Antibody Fv substitutions against a MarR family transcriptional regulator

The target is a MarR family transcriptional regulator from Actinomycetota, possibly a single domain of it.

Target sequence (residues written without a prefix): MTIASNTFGTALIGQTEKALNAILERQLAGTGVTEPQWVTLTLAVVGGGDLDRDELVGRVGAATRFSPAAVRERIGELSAAGLLRDGGDGRIQVTDEGRARFTQVRAAIGPITERLWGDLPVEDLAAAGRVLAVVLDRAHGELADA

Starting Fv (heavy chain H: and light chain L:, each numbered sequentially): VH: QVQLKESGPGLVAPSQSLSITCTVSGFSVSDHSFNWVRQPPGKGLEWLGMIFLRGNTSYNSALKSRLSISKDNSKSQVFLKMNSLHTDDTARYYCARMDNGGLDYWGQGTTLTVSS VL: DIQMTQSPASLSASVGETVTITCRASGNIDFNLAWYQQKQGKSPQLLVYYIVALADGVPSRFSGSGSGTQYSLKINSLQPEDFGSYYCQHSTYPHSTFGGGTKLEIK

A model of the two together, with the target as the first chain:
């Protein structure tokens, strides 16, 4: 039960994110991949599966607000697990096992997201996405000014 | 065994409407999203729209005003309607099942010719 | 709607060669990128989804990759049965778009 308001604001956004993250963590349970490792693996895949290590560190830092050192630790853990590998010349590559793990988790998540918002009006989802994107960009600007 | 099969009128005059039925077997229509895709002769694939698991729809923005997608779970059928046909609507029309971010099963397609 | 710009439009290569086909997205599509093969007179068939994942039964000589807004399908050691047309597709909610296609002819 939530003390919910339809009013757009930080409380609604925060409660939504926390609930969605809890669902993700449930799907990651039993895979041997933690949520920070999952974010790192995901961004390596989105980056094309072969990318500059420092670029990956930057992308993960922007998405998670983790320090570069914390991100490099996650890359090391994923490499030790055989999900990433050193590609030489500062490159990081996603292994066959890393792609398989990514696909496994995505296959579990897809049906869940369809149940959560697949029947909501397209116009409402588009409007929400537009507003959240603007707010996120402005929030990044606020963080940069500090 | 998963199968999709489109059936439609074949030949239609300009300004008329198109109705194509996709008949599905080997899985439940209520468990998947479906896409409609067309291919004019000698040309590439054009996405027309989709119907999501629970019945909401989304359409190619350029064609939205002329398209309607629906389904009947009890008949295992997905439907495409297109109004105000032009000769440029001549194409092969496919239905396809969405799974895991890809269209993993396609029908054989049905050809529509729009001609006076 | 996000547009997919696919290149080249046509390509000729010999059996045993390696070829690469590319698509560029006009906006962020995250990991919602798929590739299809269409042989003459047949329906399209899924090759790759989620940028990198091979569909069941697709030979390992096919591989997908991406960087930023650019995505590639690579076919190693081209075989006679690989000729036909190839299409990329994004499926970023709520819309989808196909690339313009690449016709691959085998010498």
């Amino acid at each position: 039960m939530t003390i919910a308001s339809n009013t757009f604001g930080t409380a609604l956004i925060g409660q939504t994110e926390k609930a969605l993250n809890a669902i993700l963590e449930r799907q990651l349970a039993g895979t041997g991949v933690t949520e920070p490792q999952w974010v790192t693996l995901t961004l390596a895949v989105v980056g094309g599966g072969d990318l500059d290590r420092d670029e990956l560190v930057g992308r993960v830092g922007a998405a998670t607000r983790f320090s570069p050192a914390a991100v490099r630790e996650r890359i090391g853990e994923l490499s030790a697990a055989g999900l990433l590998r050193d590609g030489g010349d500062g490159r990081i590559q996603v292994t066959d096992e890393g792609r398989a793990r990514f696909t496994q988790v995505r296959a579990a998540i897809g049906p869940i997201t369809e149940r959560l918002w697949g029947d909501l009006p397209v116009e409402d989802l588009a409007a929400a996405g537009r507003v959240l994107a603007v707010v996120l960009d402005r929030a990044h600007g606020e963080l940069a000014d500090a | 065994q998963v199968q999709l099969k489109e059936s439609g009128p074949g030949l239609v005059a300009p300004s008329q409407s198109l109705s194509i039925t996709c008949t599905v077997s080997g899985f439940s229509v209520s468990d998947h999203s479906f896409n409609w895709v067309r291919q004019p002769p000698g040309k590439g694939l054009e996405w027309l729209g989709m119907i999501f698991l629970r019945g909401n729809t989304s359409y190619n923005s350029a064609l939205k005003s002329r398209l309607s997608i629906s389904k009947d779970n009890s008949k295992s059928q997905v439907f495409l309607k297109m109004n105000s046909l032009h000769t440029d609507d001549t194409a092969r029309y496919y239905c396809a099942r969405m799974d895991n971010g890809g269209l993993d099963y396609w029908g054989q397609g049905t050809t529509l010719t729009v001609s006076s | 709607d996000i547009q997919m710009t696919q290149s080249p439009a046509s390509l000729s290569a010999s059996v045993g060669e390696t070829v690469t086909i590319t698509c560029r997205a006009s906006g962020n599509i995250d990991f919602n990128l798929a590739w299809y093969q269409q042989k003459q007179g047949k329906s399209p068939q899924l090759l790759v989804y989620y940028i990198v994942a091979l569909a069941d039964g697709v030979p390992s000589r096919f591989s997908g990759s991406g960087s930023g807004t650019q995505y590639s399908l690579k076919i190693n050691s081209l075989q006679p049965e690989d000729f036909g047309s190839y299409y990329c597709q994004h499926s970023t909610y709520p819309h989808s778009t196909f690339g313009g296609g690449t016709k691959l002819e085998i010498k």

All structures and outcomes described here come from computation, and none has been measured.

Step 1. The substitution L:F31V, in CDR-L1, is predicted to strengthen binding relative to the starting design. The phenylalanine lies against target residues T42, V46, F102 and R106, whereas the valine keeps only the hydrophobic V46 and F102. Nearby, L:V52 gains contact with G48. A compact nonpolar side chain appears sufficient here, and it may let the neighboring loop settle closer to the target. This variant becomes the running best.

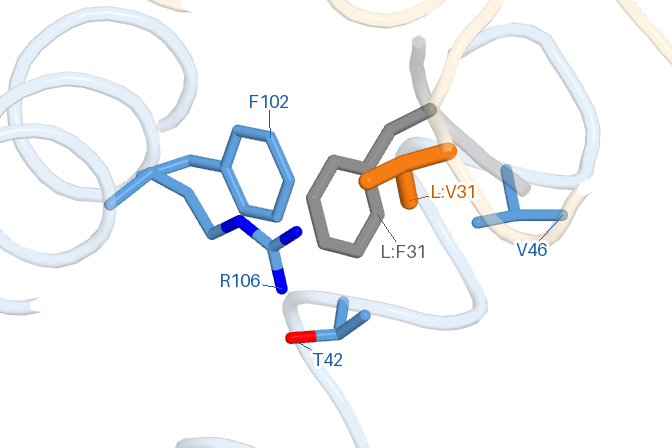
L:F31V beside T42, V46, F102 and R106, with the old side chain in gray, the new one in orange and target residues in blue. These views use one predicted model apiece and draw its polar contacts as dashes; the text follows the consensus of the predictions, so the two can differ.

Step 2. With H:F52G in CDR-H2 and L:P94Q in CDR-L3, the Fv is expected to be a stronger binder. The glycine gives up the ring's packing against E114. The glutamine keeps the proline's contact with V122, extends to G118 and L125, and hydrogen-bonds to the backbone of W117 and G118, which proline has no donor to do. The pose shifts, and E114 exchanges its hydrogen bond with the H:L53 backbone for one with H:S33, in CDR-H1. L:V52 gains contact with F102 as L:Y50 loses it. The benefit cannot be assigned to either substitution alone, and both are carried forward.

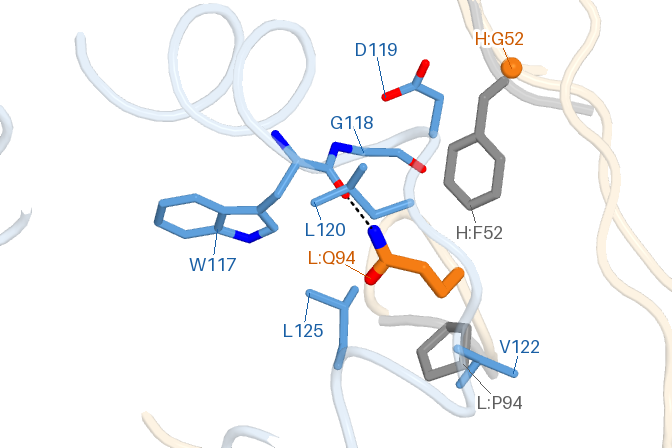
L:P94Q and H:F52G, with the old binder laid onto the new pose and target residues W117, G118, D119, V122 and L125 among those drawn.

Step 3. Combining L:I51Y in CDR-L2 with L:Y93S in CDR-L3 is expected to reduce affinity. The isoleucine only grazes V46, while the tyrosine replacing it rests on V45 and hydrogen-bonds to its backbone. A salt bridge also forms between L:D30 and R106. Against these gains, the small serine gives up most of the packing of L:Y93 on E114 and G118, the H:S33 bond to E114 disappears, and L:V52 leaves V45 and F102. The losses apparently outweigh the new polar contacts, and the step 2 design remains the running best.

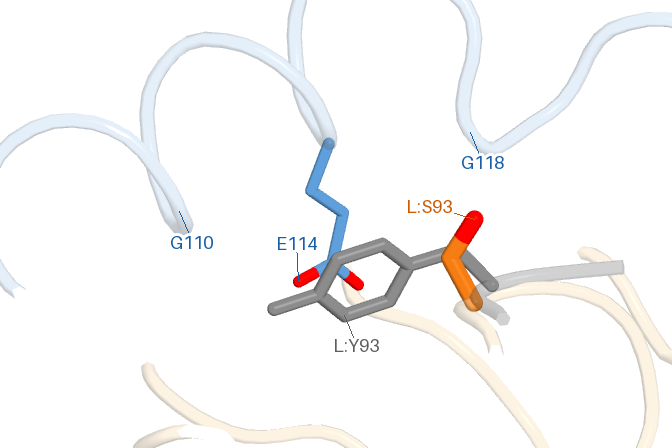
L:Y93S with target residues G110, E114 and G118.

Step 4. H:S33G is computed to be unfavorable. The serine hydroxyl donates a hydrogen bond to E114, and glycine, having no side chain, makes no lasting contact. H:R54 also loses its packing on D119. The result suggests that, in this pose, the glutamate benefits from a polar partner on the heavy chain. The serine stays.

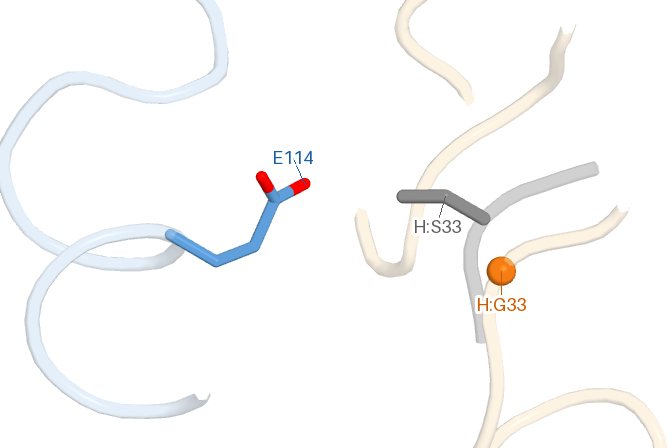
H:S33G with target residue E114.

Step 5. L:A53F, in CDR-L2, is predicted to weaken binding. The alanine sits against T103, whereas the phenylalanine reaches V45, R99 and F102, and L:Y50 regains F102. Across the interface, however, the heavy chain loses the contacts of H:S33 with E114, H:R54 with D119 and H:N100 with A107. The ring suits its hydrophobic surroundings chemically, but accommodating it seems to come at the heavy chain's expense. It is not retained.

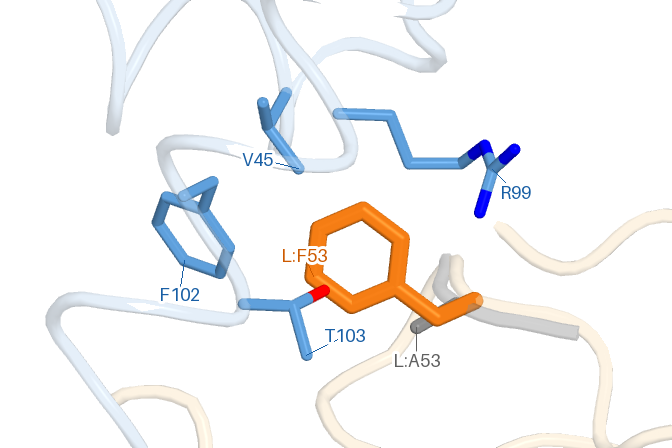
L:A53F with V45, R99, F102 and T103, the old binder laid onto the new pose.

Step 6. H:S33E gives what is expected to be a weaker binder. A hydrogen-bond donor to E114 is replaced by a carboxylate lying close to the target's own, and L:Y93 and L:A53 lose their hold on E114 and T103, respectively. Charge repulsion is a likely contributor. Since glycine also fares worse, the simplest reading of both variants is that the serine's hydrogen bond matters in this pose. The running best is unchanged.

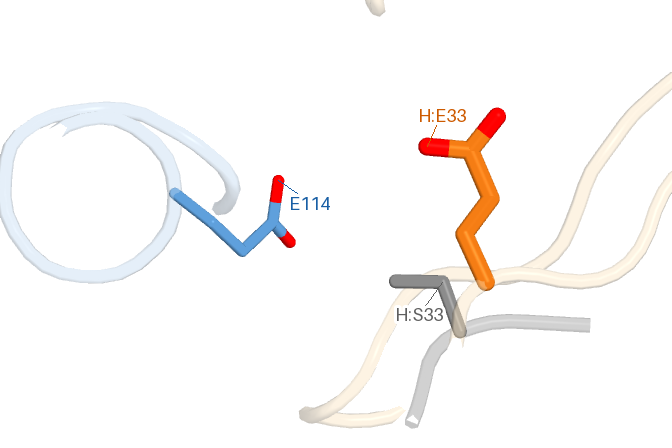
H:S33E with target residue E114.

Step 7. Together, H:N100W in CDR-H3, L:I51V and L:Y93R are expected to reduce affinity sharply. The tryptophan leaves the asparagine's place on A107 for G110, P111 and E114. The arginine forms a salt bridge with E114 but lacks the tyrosine's contact with G118, and the valine loses even the isoleucine's light touch on V46. The hydrogen bonds from H:S33 to E114 and from L:Q94 to G118 are both gone. Large side chains converging on E114 may displace its existing partners, although no single substitution can be blamed. All are discarded.

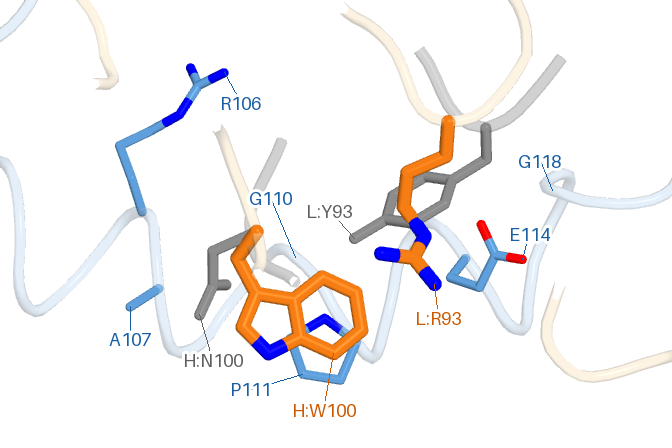
H:N100W and L:Y93R with R106, A107, G110, P111, E114 and G118.

Step 8. The pair H:N100L and L:Y50D is computed to be strongly unfavorable. In the running best, the asparagine contacts A107 and the CDR-L2 tyrosine lies against R106. The variant cannot be placed reliably on the target, so its contacts offer no explanation. An aspartate might seem a natural partner for R106, but it lacks the broad face that an aromatic ring offers an arginine. That loss, the leucine, or both could be responsible, and neither substitution is kept.

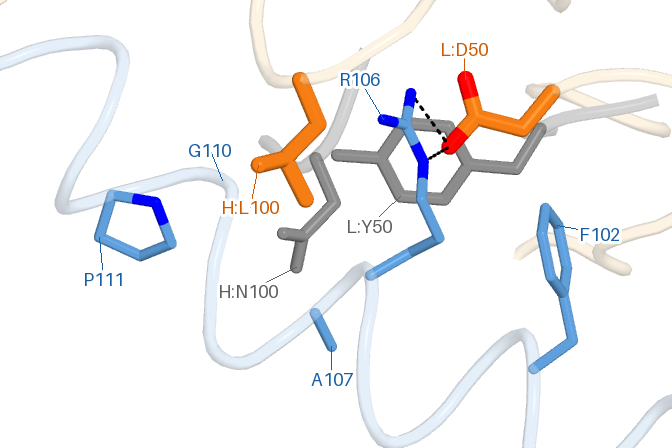
L:Y50D and H:N100L with F102, R106, A107, G110 and P111.

Step 9. On its own, L:Y93K is predicted to weaken binding. The tyrosine's packing on E114 and G118 gives way to glancing contacts with G110, T113 and E114, and the lysine forms no salt bridge. Although L:Y50 gains F102, the heavy chain loses H:N100's contact with A107 and the hydrogen bonds from H:S33 to E114 and from H:R54 to the R115 backbone. As in step 7, a positive charge near the glutamate does not appear to repay the disturbance around it. The step 2 design stands.

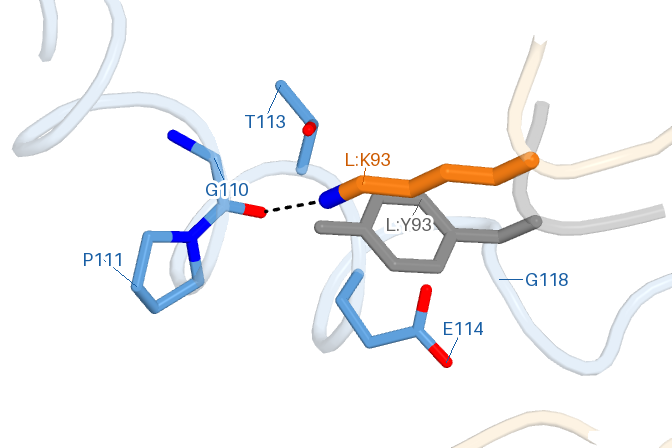
L:Y93K with G110, P111, T113, E114 and G118.

Step 10. A variant carrying L:I51Y, L:V52F and L:Y93S is expected to be a much stronger binder. The phenylalanine covers V45, R99 and F102, as the valine does, and also reaches T103. L:Y51 replaces the isoleucine's marginal contact with packing on V45 and G48 and a hydrogen bond to the V45 backbone, while L:S93 gives up the tyrosine's contacts altogether. The pose shifts, L:D30 pairs with R106, and E114 returns from H:S33 to the H:L53 backbone. L:A53 loses its packing on T103, and L:Q94 its bond to W117.

This variant differs from that of step 3 only by L:V52F, so the phenylalanine accounts for the reversal in this background. It plausibly fills a hydrophobic patch from which the valine withdraws when the other two substitutions are present. All three enter the running best.

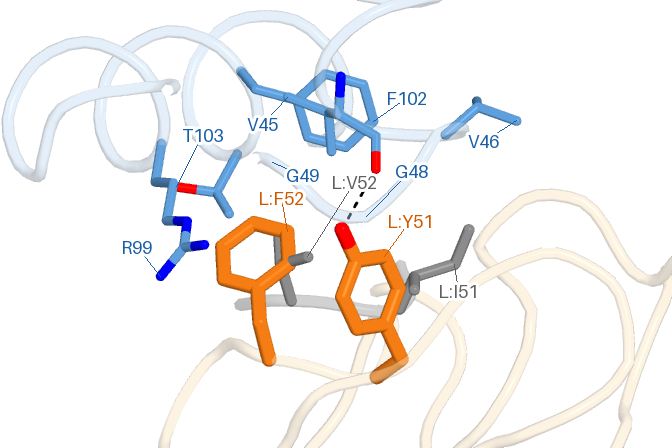
L:V52F and L:I51Y with V45, V46, G48, G49, R99, F102 and T103.

Step 11. H:V29L in CDR-H1 and L:N32D in CDR-L1 are predicted to leave binding essentially unchanged. Neither valine nor leucine at H:29 engages the target. The asparagine at L:32 also makes no persistent contact, and the aspartate only brushes R106. With so little altered at the interface, a neutral result is unsurprising, and the step 10 design is kept.

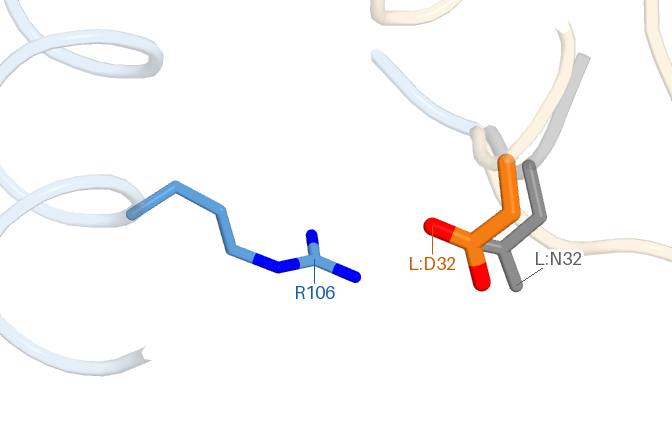
L:N32D with target residue R106.

Step 12. L:A53S with L:H95L, in CDR-L3, is computed to be roughly neutral. The serine turns the alanine's faint contact with T103 into a hydrogen bond, while L:95 stays clear of the target as either residue. Elsewhere, H:L53 loses its backbone bond to E114 and L:Y51 its contact with G48. The gain and the losses may cancel, and the pair is not carried forward.

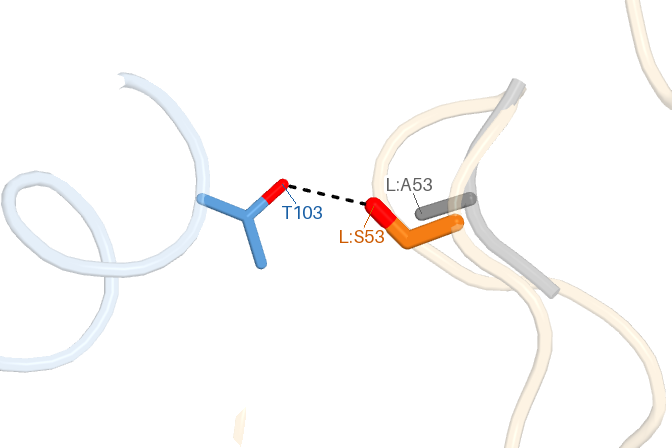
L:A53S with target residue T103.

Step 13. H:N56G in CDR-H2 and H:D99K in CDR-H3 are together expected to enhance affinity. The asparagine rests on G118 and D119, which the glycine scarcely reaches, and H:99 has no stable target contact before or after. The contacts do not explain the improvement. Glycine may ease the loop's conformation, or the charge reversal may suit a surface bearing E114 and D119, but neither idea is tested separately. This design becomes the running best.

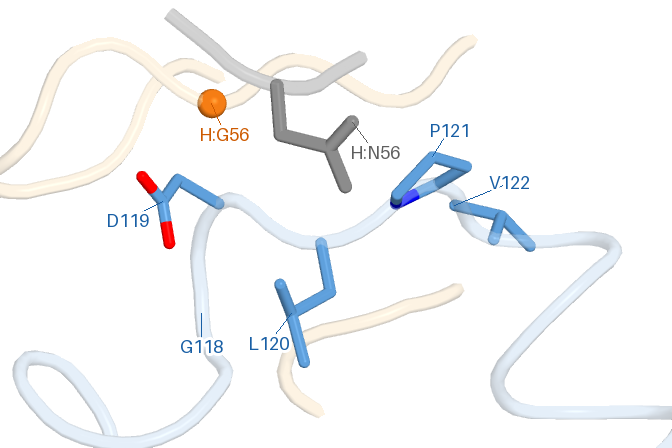
H:N56G with G118, D119, L120, P121 and V122.

Step 14. L:Y49Q, in the framework, together with L:Q94M is predicted to weaken binding severely. Beforehand, the tyrosine lies against T103 and the glutamine against V122 and L125. No dependable pose emerges for the variant. Methionine would seem suited to those nonpolar neighbors, but it lacks the glutamine's amide, and the other substitution removes an aromatic contact. Their shares in the loss are unknown, and both are set aside.

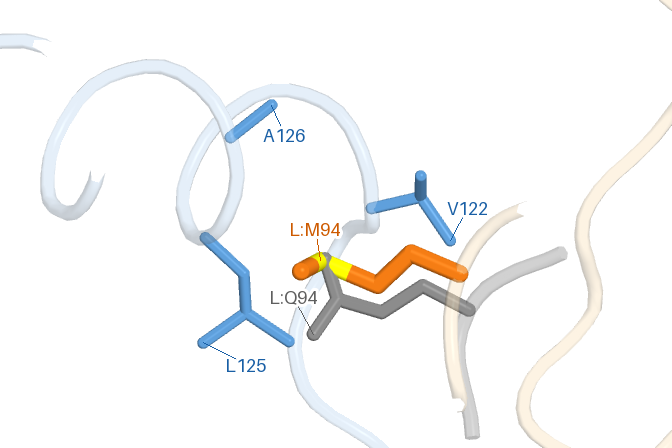
L:Q94M with V122, L125 and A126.

Step 15. H:S30T is expected to have no appreciable effect on affinity. Neither residue makes a sustained contact from this CDR-H1 position, so the added methyl group presumably has no target surface to act on. The running best stays as it is.

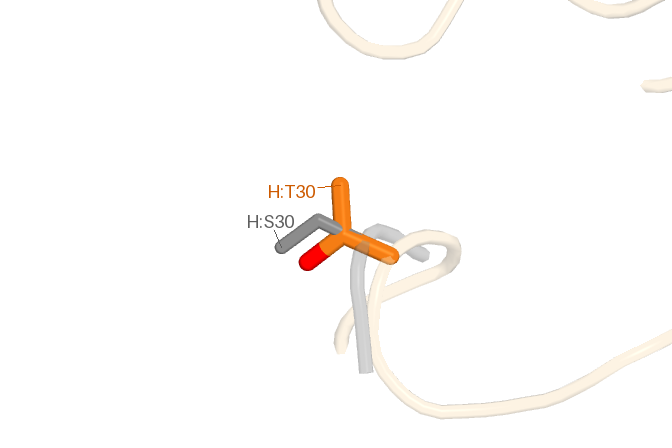
H:S30T, with no target residue near enough to be drawn.

Step 16. Pairing L:N32D with L:H95L is computed to make little difference. This time the aspartate forms a salt bridge with R106, where the asparagine has no contact, and L:95 again stays off the target. R106 already pairs with L:D30, so a further acid may add little beyond the cost of shedding its bound water. Neither substitution is adopted.

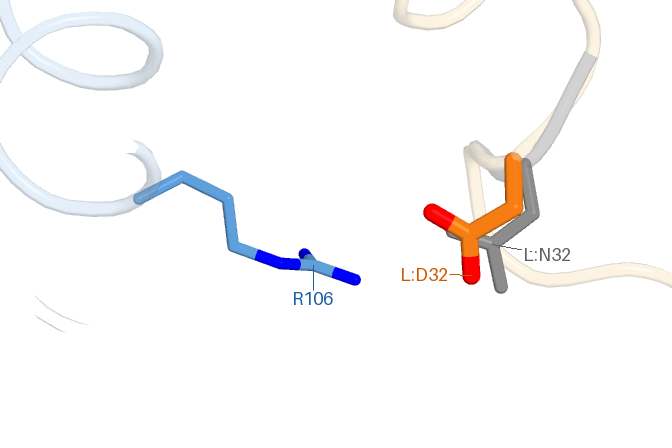
L:N32D with target residue R106.

The overall best is the step 13 design, which is expected to be a much stronger binder than the starting Fv and has a confidently modelled interface. It carries H:F52G, H:N56G, H:D99K, L:F31V, L:I51Y, L:V52F, L:Y93S and L:P94Q.

Final sequence: VH: QVQLKESGPGLVAPSQSLSITCTVSGFSVSDHSFNWVRQPPGKGLEWLGMIGLRGGTSYNSALKSRLSISKDNSKSQVFLKMNSLHTDDTARYYCARMKNGGLDYWGQGTTLTVSS VL: DIQMTQSPASLSASVGETVTITCRASGNIDVNLAWYQQKQGKSPQLLVYYYFALADGVPSRFSGSGSGTQYSLKINSLQPEDFGSYYCQHSTSQHSTFGGGTKLEIK

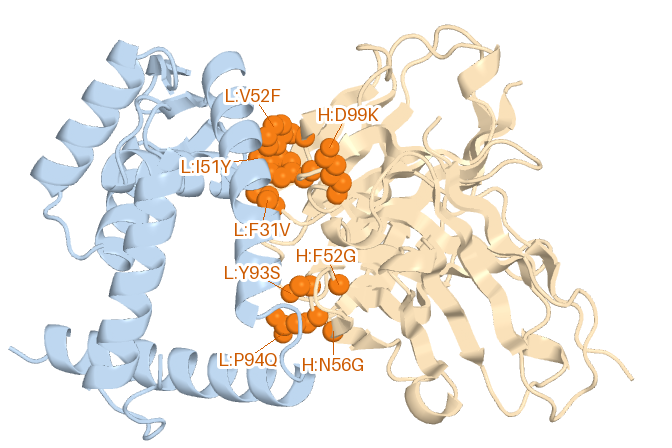
The whole final complex, with the target in pale blue, the binder in pale orange and side chains that differ from the start as orange spheres.

The predictions favor a binder that covers the target's V45, V46, F102 and T103 with well-fitted aromatic and nonpolar side chains. The clearest support is for phenylalanine at L:52, alongside a tyrosine at L:51 that bonds to the V45 backbone, and for a compact valine at L:31. Tyrosines at L:49 and L:50 complete this surface, and L:D30 supplies an acid for R106. Beyond this patch, the favored design has asparagine at H:100 against A107, a hydrogen-bond partner for E114 in the H:L53 backbone, arginine at H:54 pairing with D119, and glutamine at L:94 against V122 and L125.

The predictions disfavor an acid at H:33 beside E114, the loss of that serine while it bonds to the glutamate, a bulky ring at L:53 and a long basic side chain at L:93. Replacing H:N100, L:Y49, L:Y50 or L:Q94 looks risky, though the evidence comes only from combined substitutions. An extra salt bridge or hydrogen bond brings no assured gain in predicted affinity, particularly when contacts elsewhere are lost in making it.